# Minibinder variants against an HPr domain-containing protein

The target is an HPr domain-containing protein from unclassified Candidatus Omnitrophota.

Target sequence: MVEKKLVIKNKSGLHARPAAIFVQIANKYDCEITVRKGNQKVNGKSIMGIMMLAAEMGSKIVIVAEGDDAVQAVQELESLLLSDNLENFDGKKEKKI

Starting binder sequence: PSPRENLIDILLWEKYLRKEYREFKGKGMSKEEMRAYLKIAREFREDREEAIEEVKEDEAANQ

Computed backbone of the complex, before any changes:
Amino acid sequence: MVEKKLVIKNKSGLHARPAAIFVQIANKYDCEITVRKGNQKVNGKSIMGIMMLAAEMGSKIVIVAEGDDAVQAVQELESLLLSDNLENFDGKKEKKI
Amino acid sequence: PSPRENLIDILLWEKYLRKEYREFKGKGMSKEEMRAYLKIAREFREDREEAIEEVKEDEAANQ
């Protein structure tokens, strides 16, 4: 089990496209991924789940991963959430990755 | 990803969102869940419209 506490850095928070990118990355891994904000706990591989967290910039979340590839999953998701790359994740311009 | 690949990704996410919506609706959706769905759907629609314009611009620039 791997657990990581993070703070959302992306200016618009985990809205549709950043949430989709998070879920896309999470679905690359076989491990179970859960995201928690306060008392709210959601499936990290579900876009509706992630969106229901309503995680704005500055929100404190906890990523919990359990499985053989949990470390790699958490590392990539952490990298995504700690960077300001979320808004450019479509990779086209001055917007984030 | 190219502008076309980006547009295709958005379309796939809209399809995936509809699948998830049906699953949540079958379990009984709260007001908060419905509001989240509507927000997500609107944001993807706006992204799709922007992506269509980017494809048009990219294709024009390659003339």

All structures and outcomes here come from computational prediction, and none is measured in an experiment.

## Mutant 1: I10->V and E32->R

With I10->V and E32->R, the binder is predicted to bind more weakly than the starting design. I10, on its first helix, rests against target R17, while E32, on its second, grazes target M52. Valine shortens one side chain and arginine reverses the other's charge, but the mutant cannot be placed reliably, so the cause is unresolved.

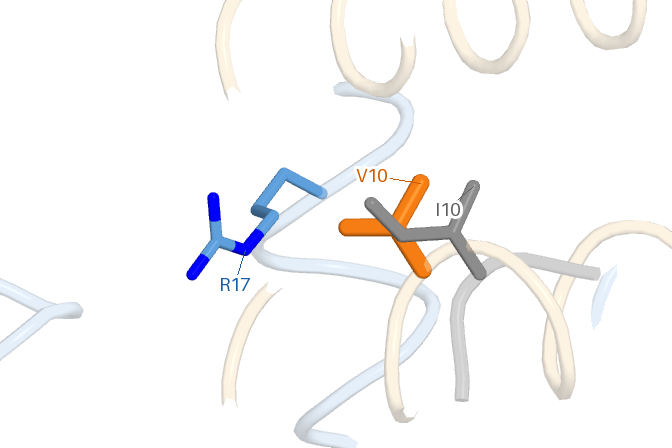
I10->V beside target R17, with the old side chain gray, the new one orange and target residues blue. The close-ups each come from a single predicted structure, whose polar contacts are dashed; the text goes by what most predictions agree on, which may be fewer bonds.

## Mutant 2: W13->R

W13->R gives a poorer predicted binder. The tryptophan, on the first helix, covers target A20, V23, Q24 and I47. The mutant's binding position is uncertain, but a flexible, charged side chain probably suits this mostly nonpolar patch less than a broad ring does.

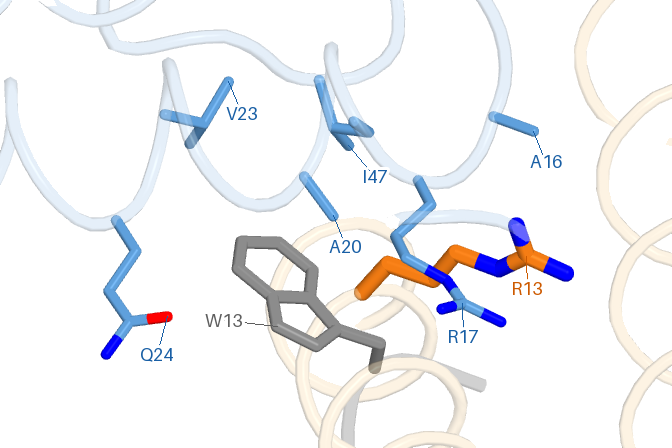
W13->R with target A20, V23, Q24 and I47.

## Mutant 3: D47->S

The D47->S mutant is expected to be a weaker binder. D47, on the second helix, forms a salt bridge with target R17. No dependable complex emerges with serine, which is neutral and presumably cannot replace that charge pairing.

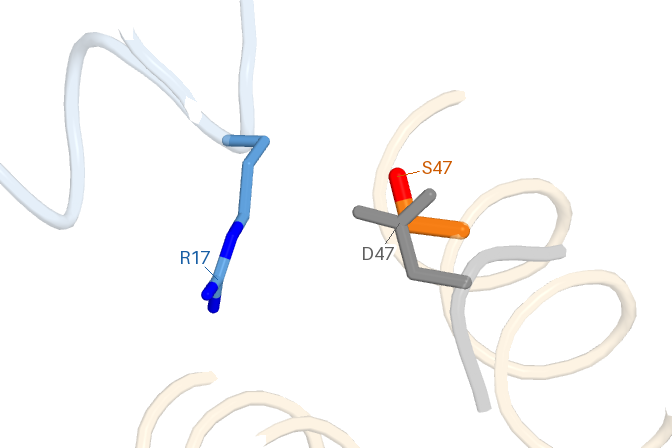
D47->S beside target R17.

## Mutant 4: L17->Y and F24->L

Together, L17->Y and F24->L make a poorer predicted binder. On the first helix, L17 lightly brushes target I47 and M48, and F24 lies against that same methionine. One position gains bulk and the other loses its ring, but without a trustworthy modelled interface neither can be blamed.

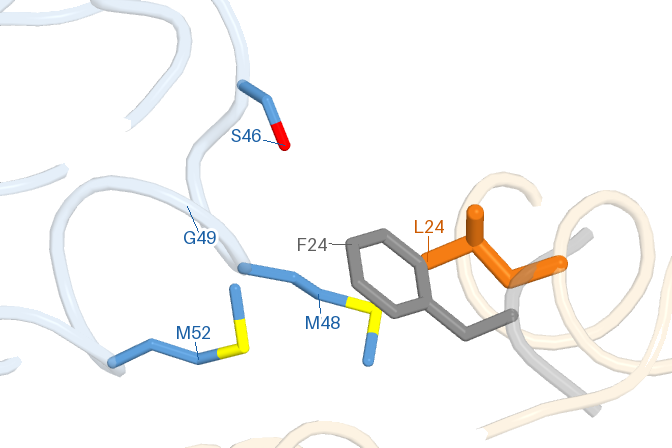
F24->L near target S46, M48, G49 and M52.

## Mutant 5: I10->E and D47->Q

The mutant carrying I10->E and D47->Q is predicted to bind far more weakly. Both original residues meet target R17, I10 by packing and D47 by charge. Disturbing both may explain the large drop, although the new side chains' contacts are unknown.

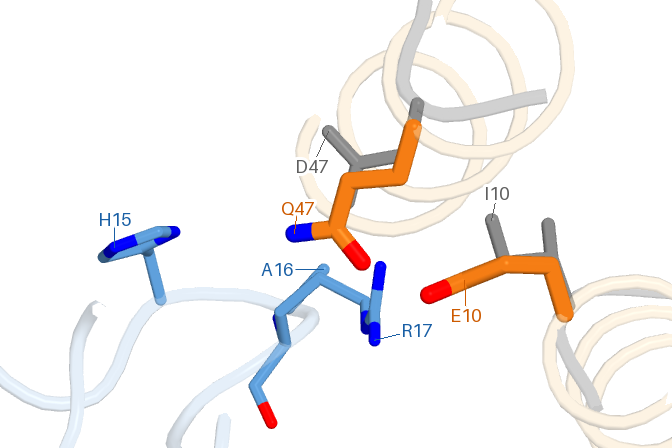
I10->E and D47->Q laid onto the earlier design's pose, near target H15, A16 and R17.

## Mutant 6: W13->S

W13->S is expected to yield a weaker binder. Serine is too small to span target A20, V23, Q24 and I47 as tryptophan does, and the mutant finds no convincing placement. Taken with the arginine result, this suggests that the large ring matters.

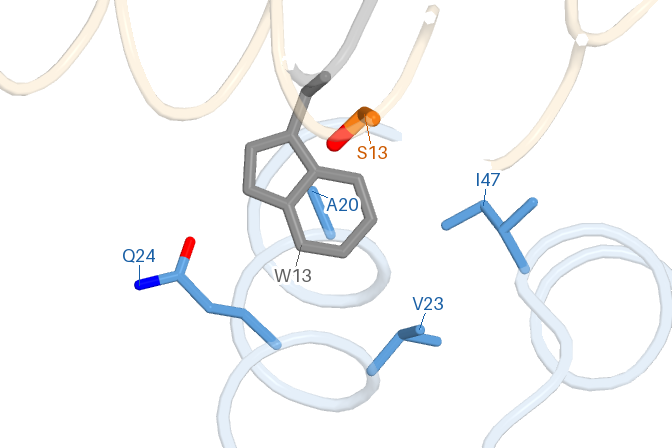
W13->S facing target A20, V23, Q24 and I47.

## Mutant 7: F24->L and E43->H

Combining F24->L with E43->H produces a poorer predicted binder. F24 contacts target M48, while E43, on the second helix, sits against target A16 and hydrogen bonds to its backbone. Either interaction could suffer, and the mutant complex is too uncertain to show which.

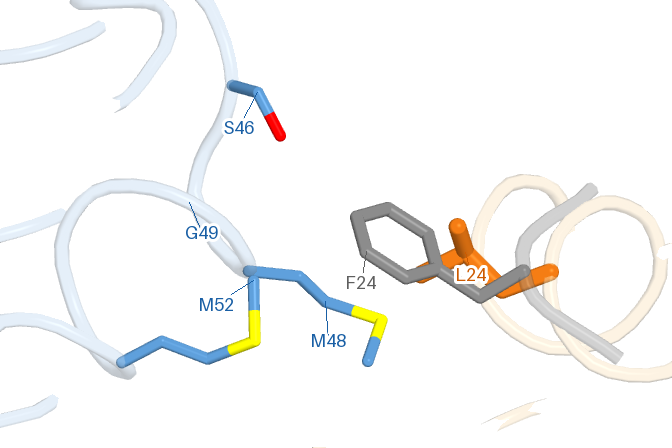
F24->L laid onto the earlier design's pose, near target M48 and M52.

## Mutant 8: L17->W and F24->W

With L17->W and F24->W, the design is expected to be a much weaker binder. Both positions originally face target M48, L17 only marginally. Two tryptophans may overcrowd this area, though no reliable arrangement is available to confirm it. The starting sequence remains the best design so far.

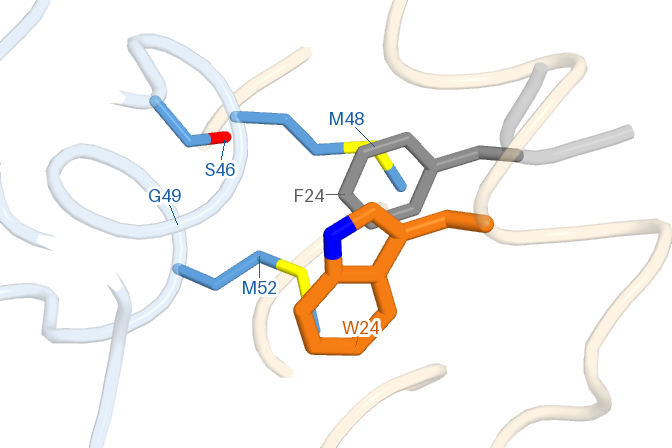
F24->W near target S46, M48, G49 and M52.

## Mutant 9: Y16->M

The Y16->M mutant is predicted to bind more tightly. On the first helix, tyrosine touches target I47 and hydrogen bonds to the backbone of target K45. Methionine gives up that bond but reaches target A20, V23 and Q24 as well as I47, so its flexible, nonpolar chain may fit this patch better.

Binder W13 shifts from target I47 toward R17 and I21 and gains a hydrogen bond to Q24, while binder F44 loses target R17 and I47. Y16->M is carried forward.

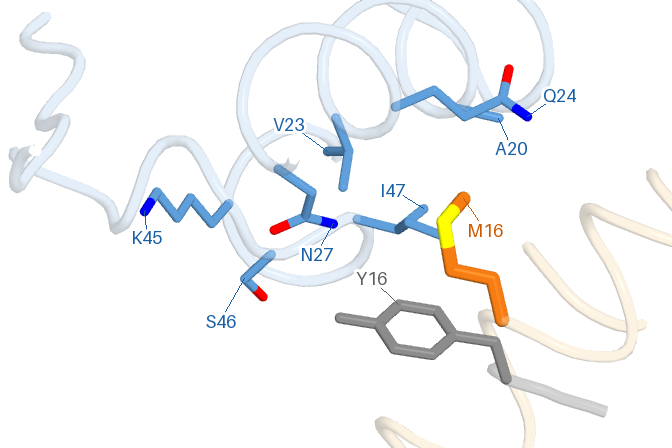
Y16->M among target A20, V23, Q24, K45 and I47.

## Mutant 10: F24->V and A36->V

Adding F24->V and A36->V gives a better predicted binder. V24 keeps only a faint contact with target M48. On the second helix, however, V36 reaches target M48 and M52, where alanine met only M52. Binder E33 also gains target M48, and F44 regains target I47. The added packing may outweigh the lost ring, though neither mutation is tested alone. Both are kept.

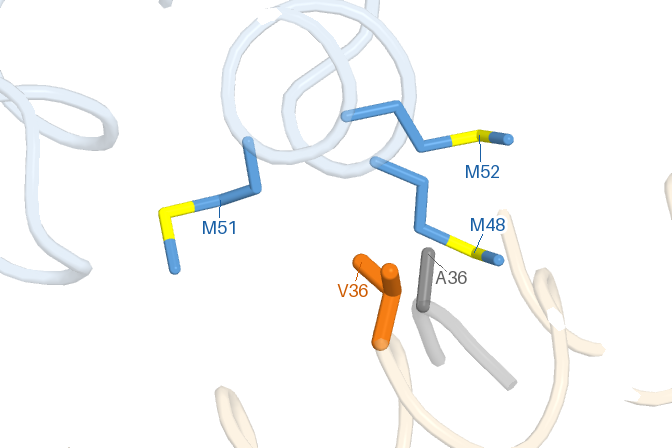
A36->V beside target M48, M51 and M52.

## Mutant 11: E33->F

The E33->F mutant is predicted to bind more weakly than the best design so far. Phenylalanine meets target M48 and M52, just as glutamate does. Farther along the second helix, K39 loses target M51 and I40 loses target I47 and M48. The ring may unsettle this helix, at a cost that new first-helix contacts from L12 and L17 do not repay.

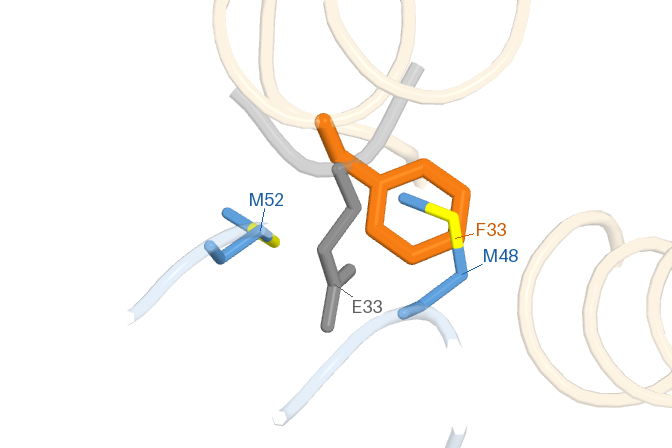
E33->F beside target M48 and M52.

## Mutant 12: W13->S

On the current background, W13->S again makes a poorer predicted binder. Serine preserves the hydrogen bond to target Q24 but loses the ring's contacts with target R17, A20 and I21. Binder I10 and F44 move against R17, apparently without compensating. Tryptophan's value seems to depend on the surface it covers.

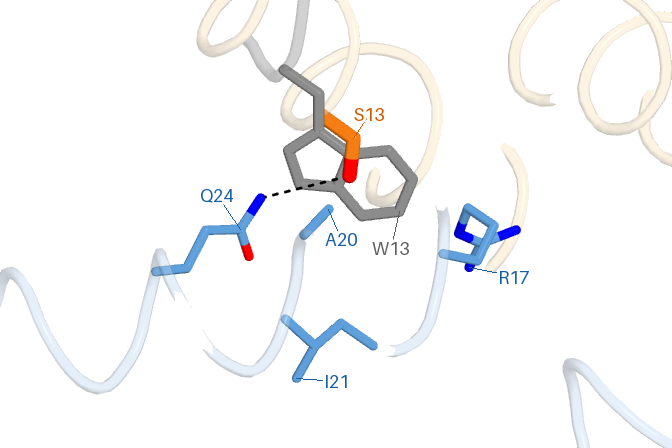
W13->S with target R17, A20, I21 and Q24.

## Mutant 13: M16->I

A weaker binder is expected from M16->I. Methionine lies against target A20, V23 and I47, whereas isoleucine holds no lasting contact. Binder W13 slides back toward target V23 and I47, giving up R17, I21 and the Q24 hydrogen bond. Both side chains are hydrophobic, so methionine's unbranched reach probably makes the difference.

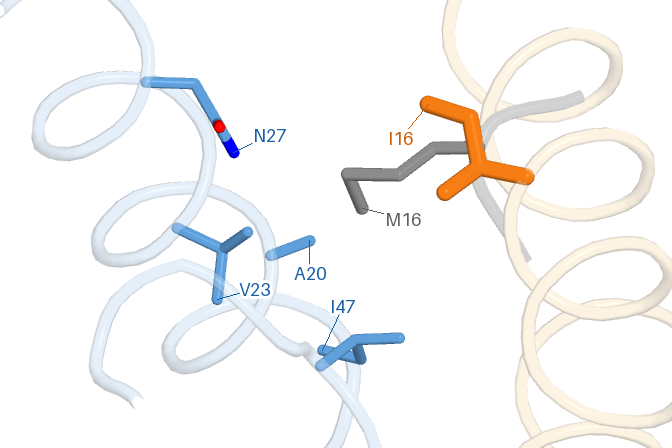
M16->I near target A20, V23, N27 and I47.

## Mutant 14: D9->Q and V24->F

With D9->Q and V24->F, the design is expected to be a stronger binder. On the first helix, Q9 just reaches target Q24, where aspartate has no persistent contact, and the restored F24 settles against target M48. Binder V36 adds target M51, while M16 loses target V23 and E33 loses M48. Aromatic rings pair well with methionine, but either mutation could supply the gain. This becomes the best design so far.

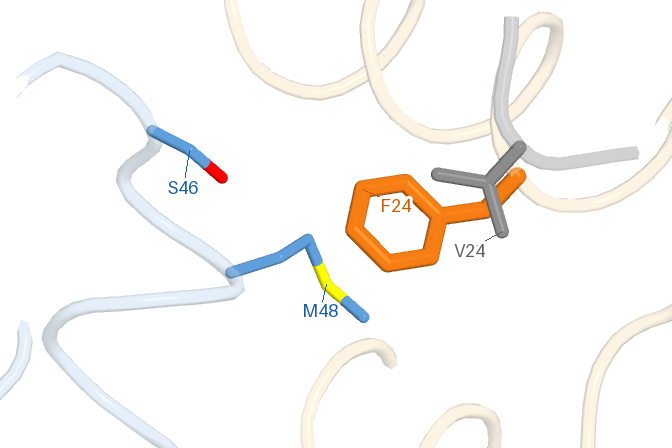
V24->F beside target S46 and M48.

## Mutant 15: Q9->E and F24->K

Q9->E with F24->K yields a far poorer predicted binder. E9 turns a glancing contact with target Q24 into a hydrogen bond, and K24 still lies along target M48. Both mutations introduce charge at the interface, but the contacts do not explain the large loss.

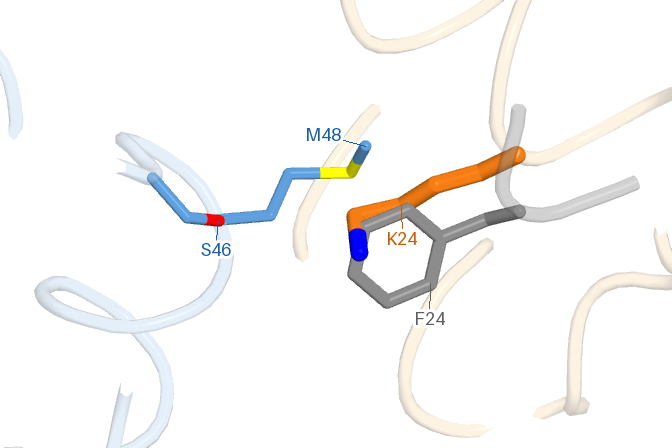
F24->K beside target S46 and M48.

## Mutant 16: F24->Y and E43->W

The mutant with F24->Y and E43->W is predicted to bind much more weakly. Tyrosine keeps the contact with target M48. W43 leans on target H15, A16 and M51 but lacks glutamate's hydrogen bonds to H15 and the A16 backbone. Binder V36 and K39 also lose target M51, and F44 loses target I47. Trading polar bonds for bulk is a plausible cause, though the tyrosine may contribute.

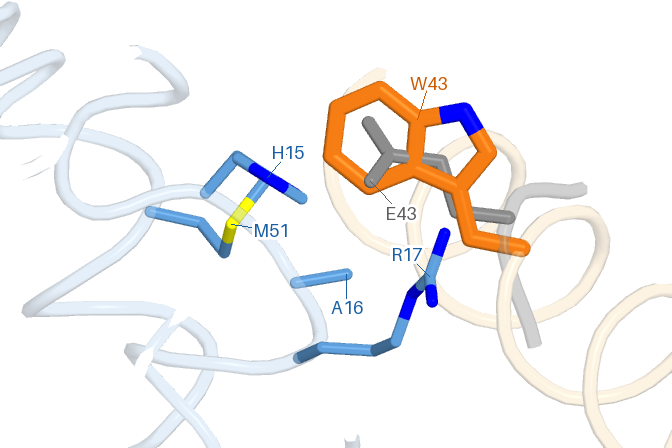
E43->W among target H15, A16, R17 and M51.

## Mutant 17: P1->K

P1->K leaves predicted binding about the same. The binder's N-terminal proline touches target D90, while lysine forms no stable contact despite its complementary charge. This peripheral interaction seems to matter little, and the mutation is not kept.

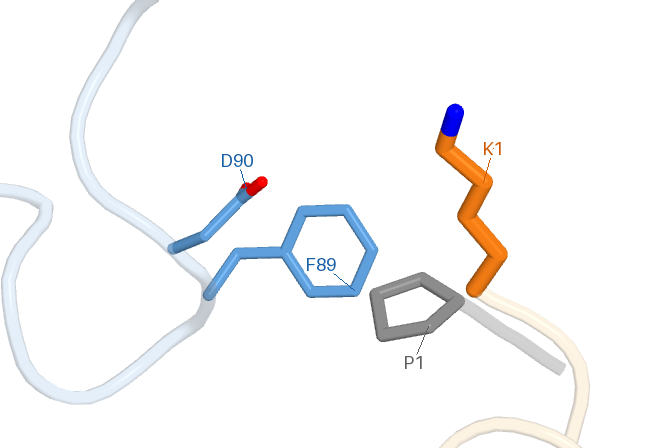
P1->K near target F89 and D90.

## Mutant 18: F24->K and I40->A

With F24->K and I40->A, the mutant is predicted to bind about as tightly as the best design so far. K24 stays against target M48. On the second helix, I40 spans target I47, M48 and M51, and alanine retains only M51. The contacts do not explain why this loss is tolerated. The result does suggest that K24 alone may not account for the drop in mutant 15. Neither mutation is carried forward.

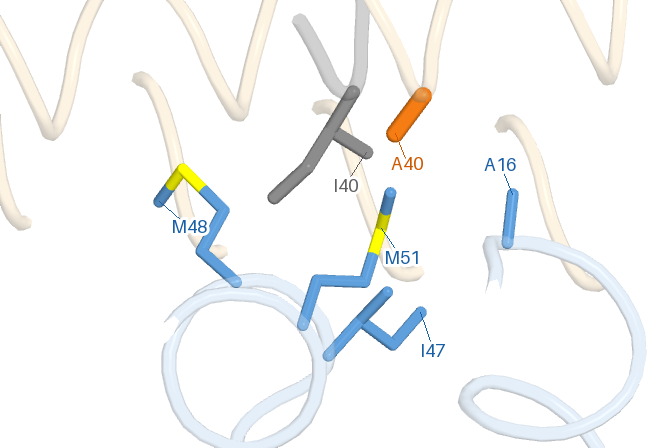
I40->A near target A16, I47, M48 and M51.

## Mutant 19: E32->V and E43->R

E32->V and E43->R together are expected to make a weaker binder. Position 32 has no sustained target contact before or after. R43 still touches target A16, but loses the hydrogen bonds to H15 and the A16 backbone and brings positive charge close to target R17. Binder N6 also loses its hydrogen bond to R17. Repulsion and lost bonds are likely causes, although E43->R is not isolated.

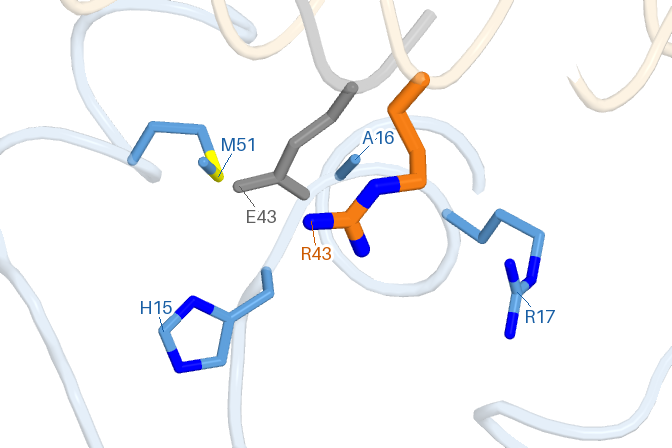
E43->R among target H15, A16, R17 and M51.

## The design with D9->Q, Y16->M and A36->V

The best design overall is mutant 14, a far better predicted binder than the start, with a confidently modelled interface.

Final sequence: PSPRENLIQILLWEKMLRKEYREFKGKGMSKEEMRVYLKIAREFREDREEAIEEVKEDEAANQ

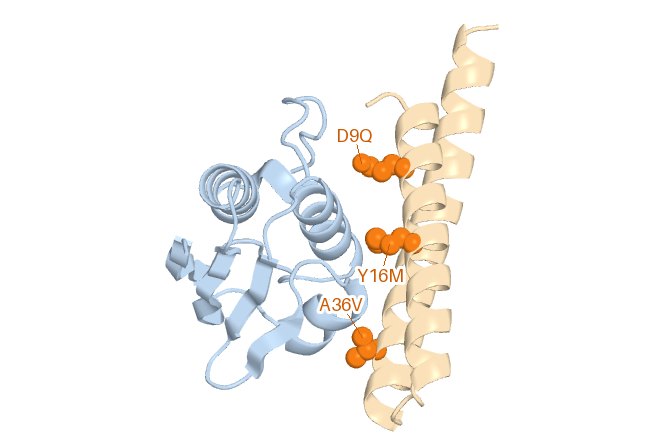
The final complex, with the target pale blue, the binder pale orange and side chains that differ from the start as orange spheres.

## What this target wants from a binder

The predictions favor a broad ring at binder position 13, where tryptophan covers target R17, A20 and I21 and bonds to Q24, and a flexible methionine at 16 against target I47. Around target M48, M51 and M52, they favor nonpolar packing from binder V36 and F24, though that evidence comes from paired mutations. Binder I40 shares this surface but appears more tolerant.

For polar contacts, the predictions favor acidic side chains: binder E43 against target H15 and the A16 backbone, and D47 against target R17. Binder E20 hydrogen bonds to target S46 and the I47 and M48 backbone, but is never varied.

The predictions argue against serine or arginine at binder position 13, isoleucine at 16, phenylalanine at 33 and removing the charge at 47. Paired mutations also caution against bulky or positive residues at 43 and against tryptophans at both 17 and 24.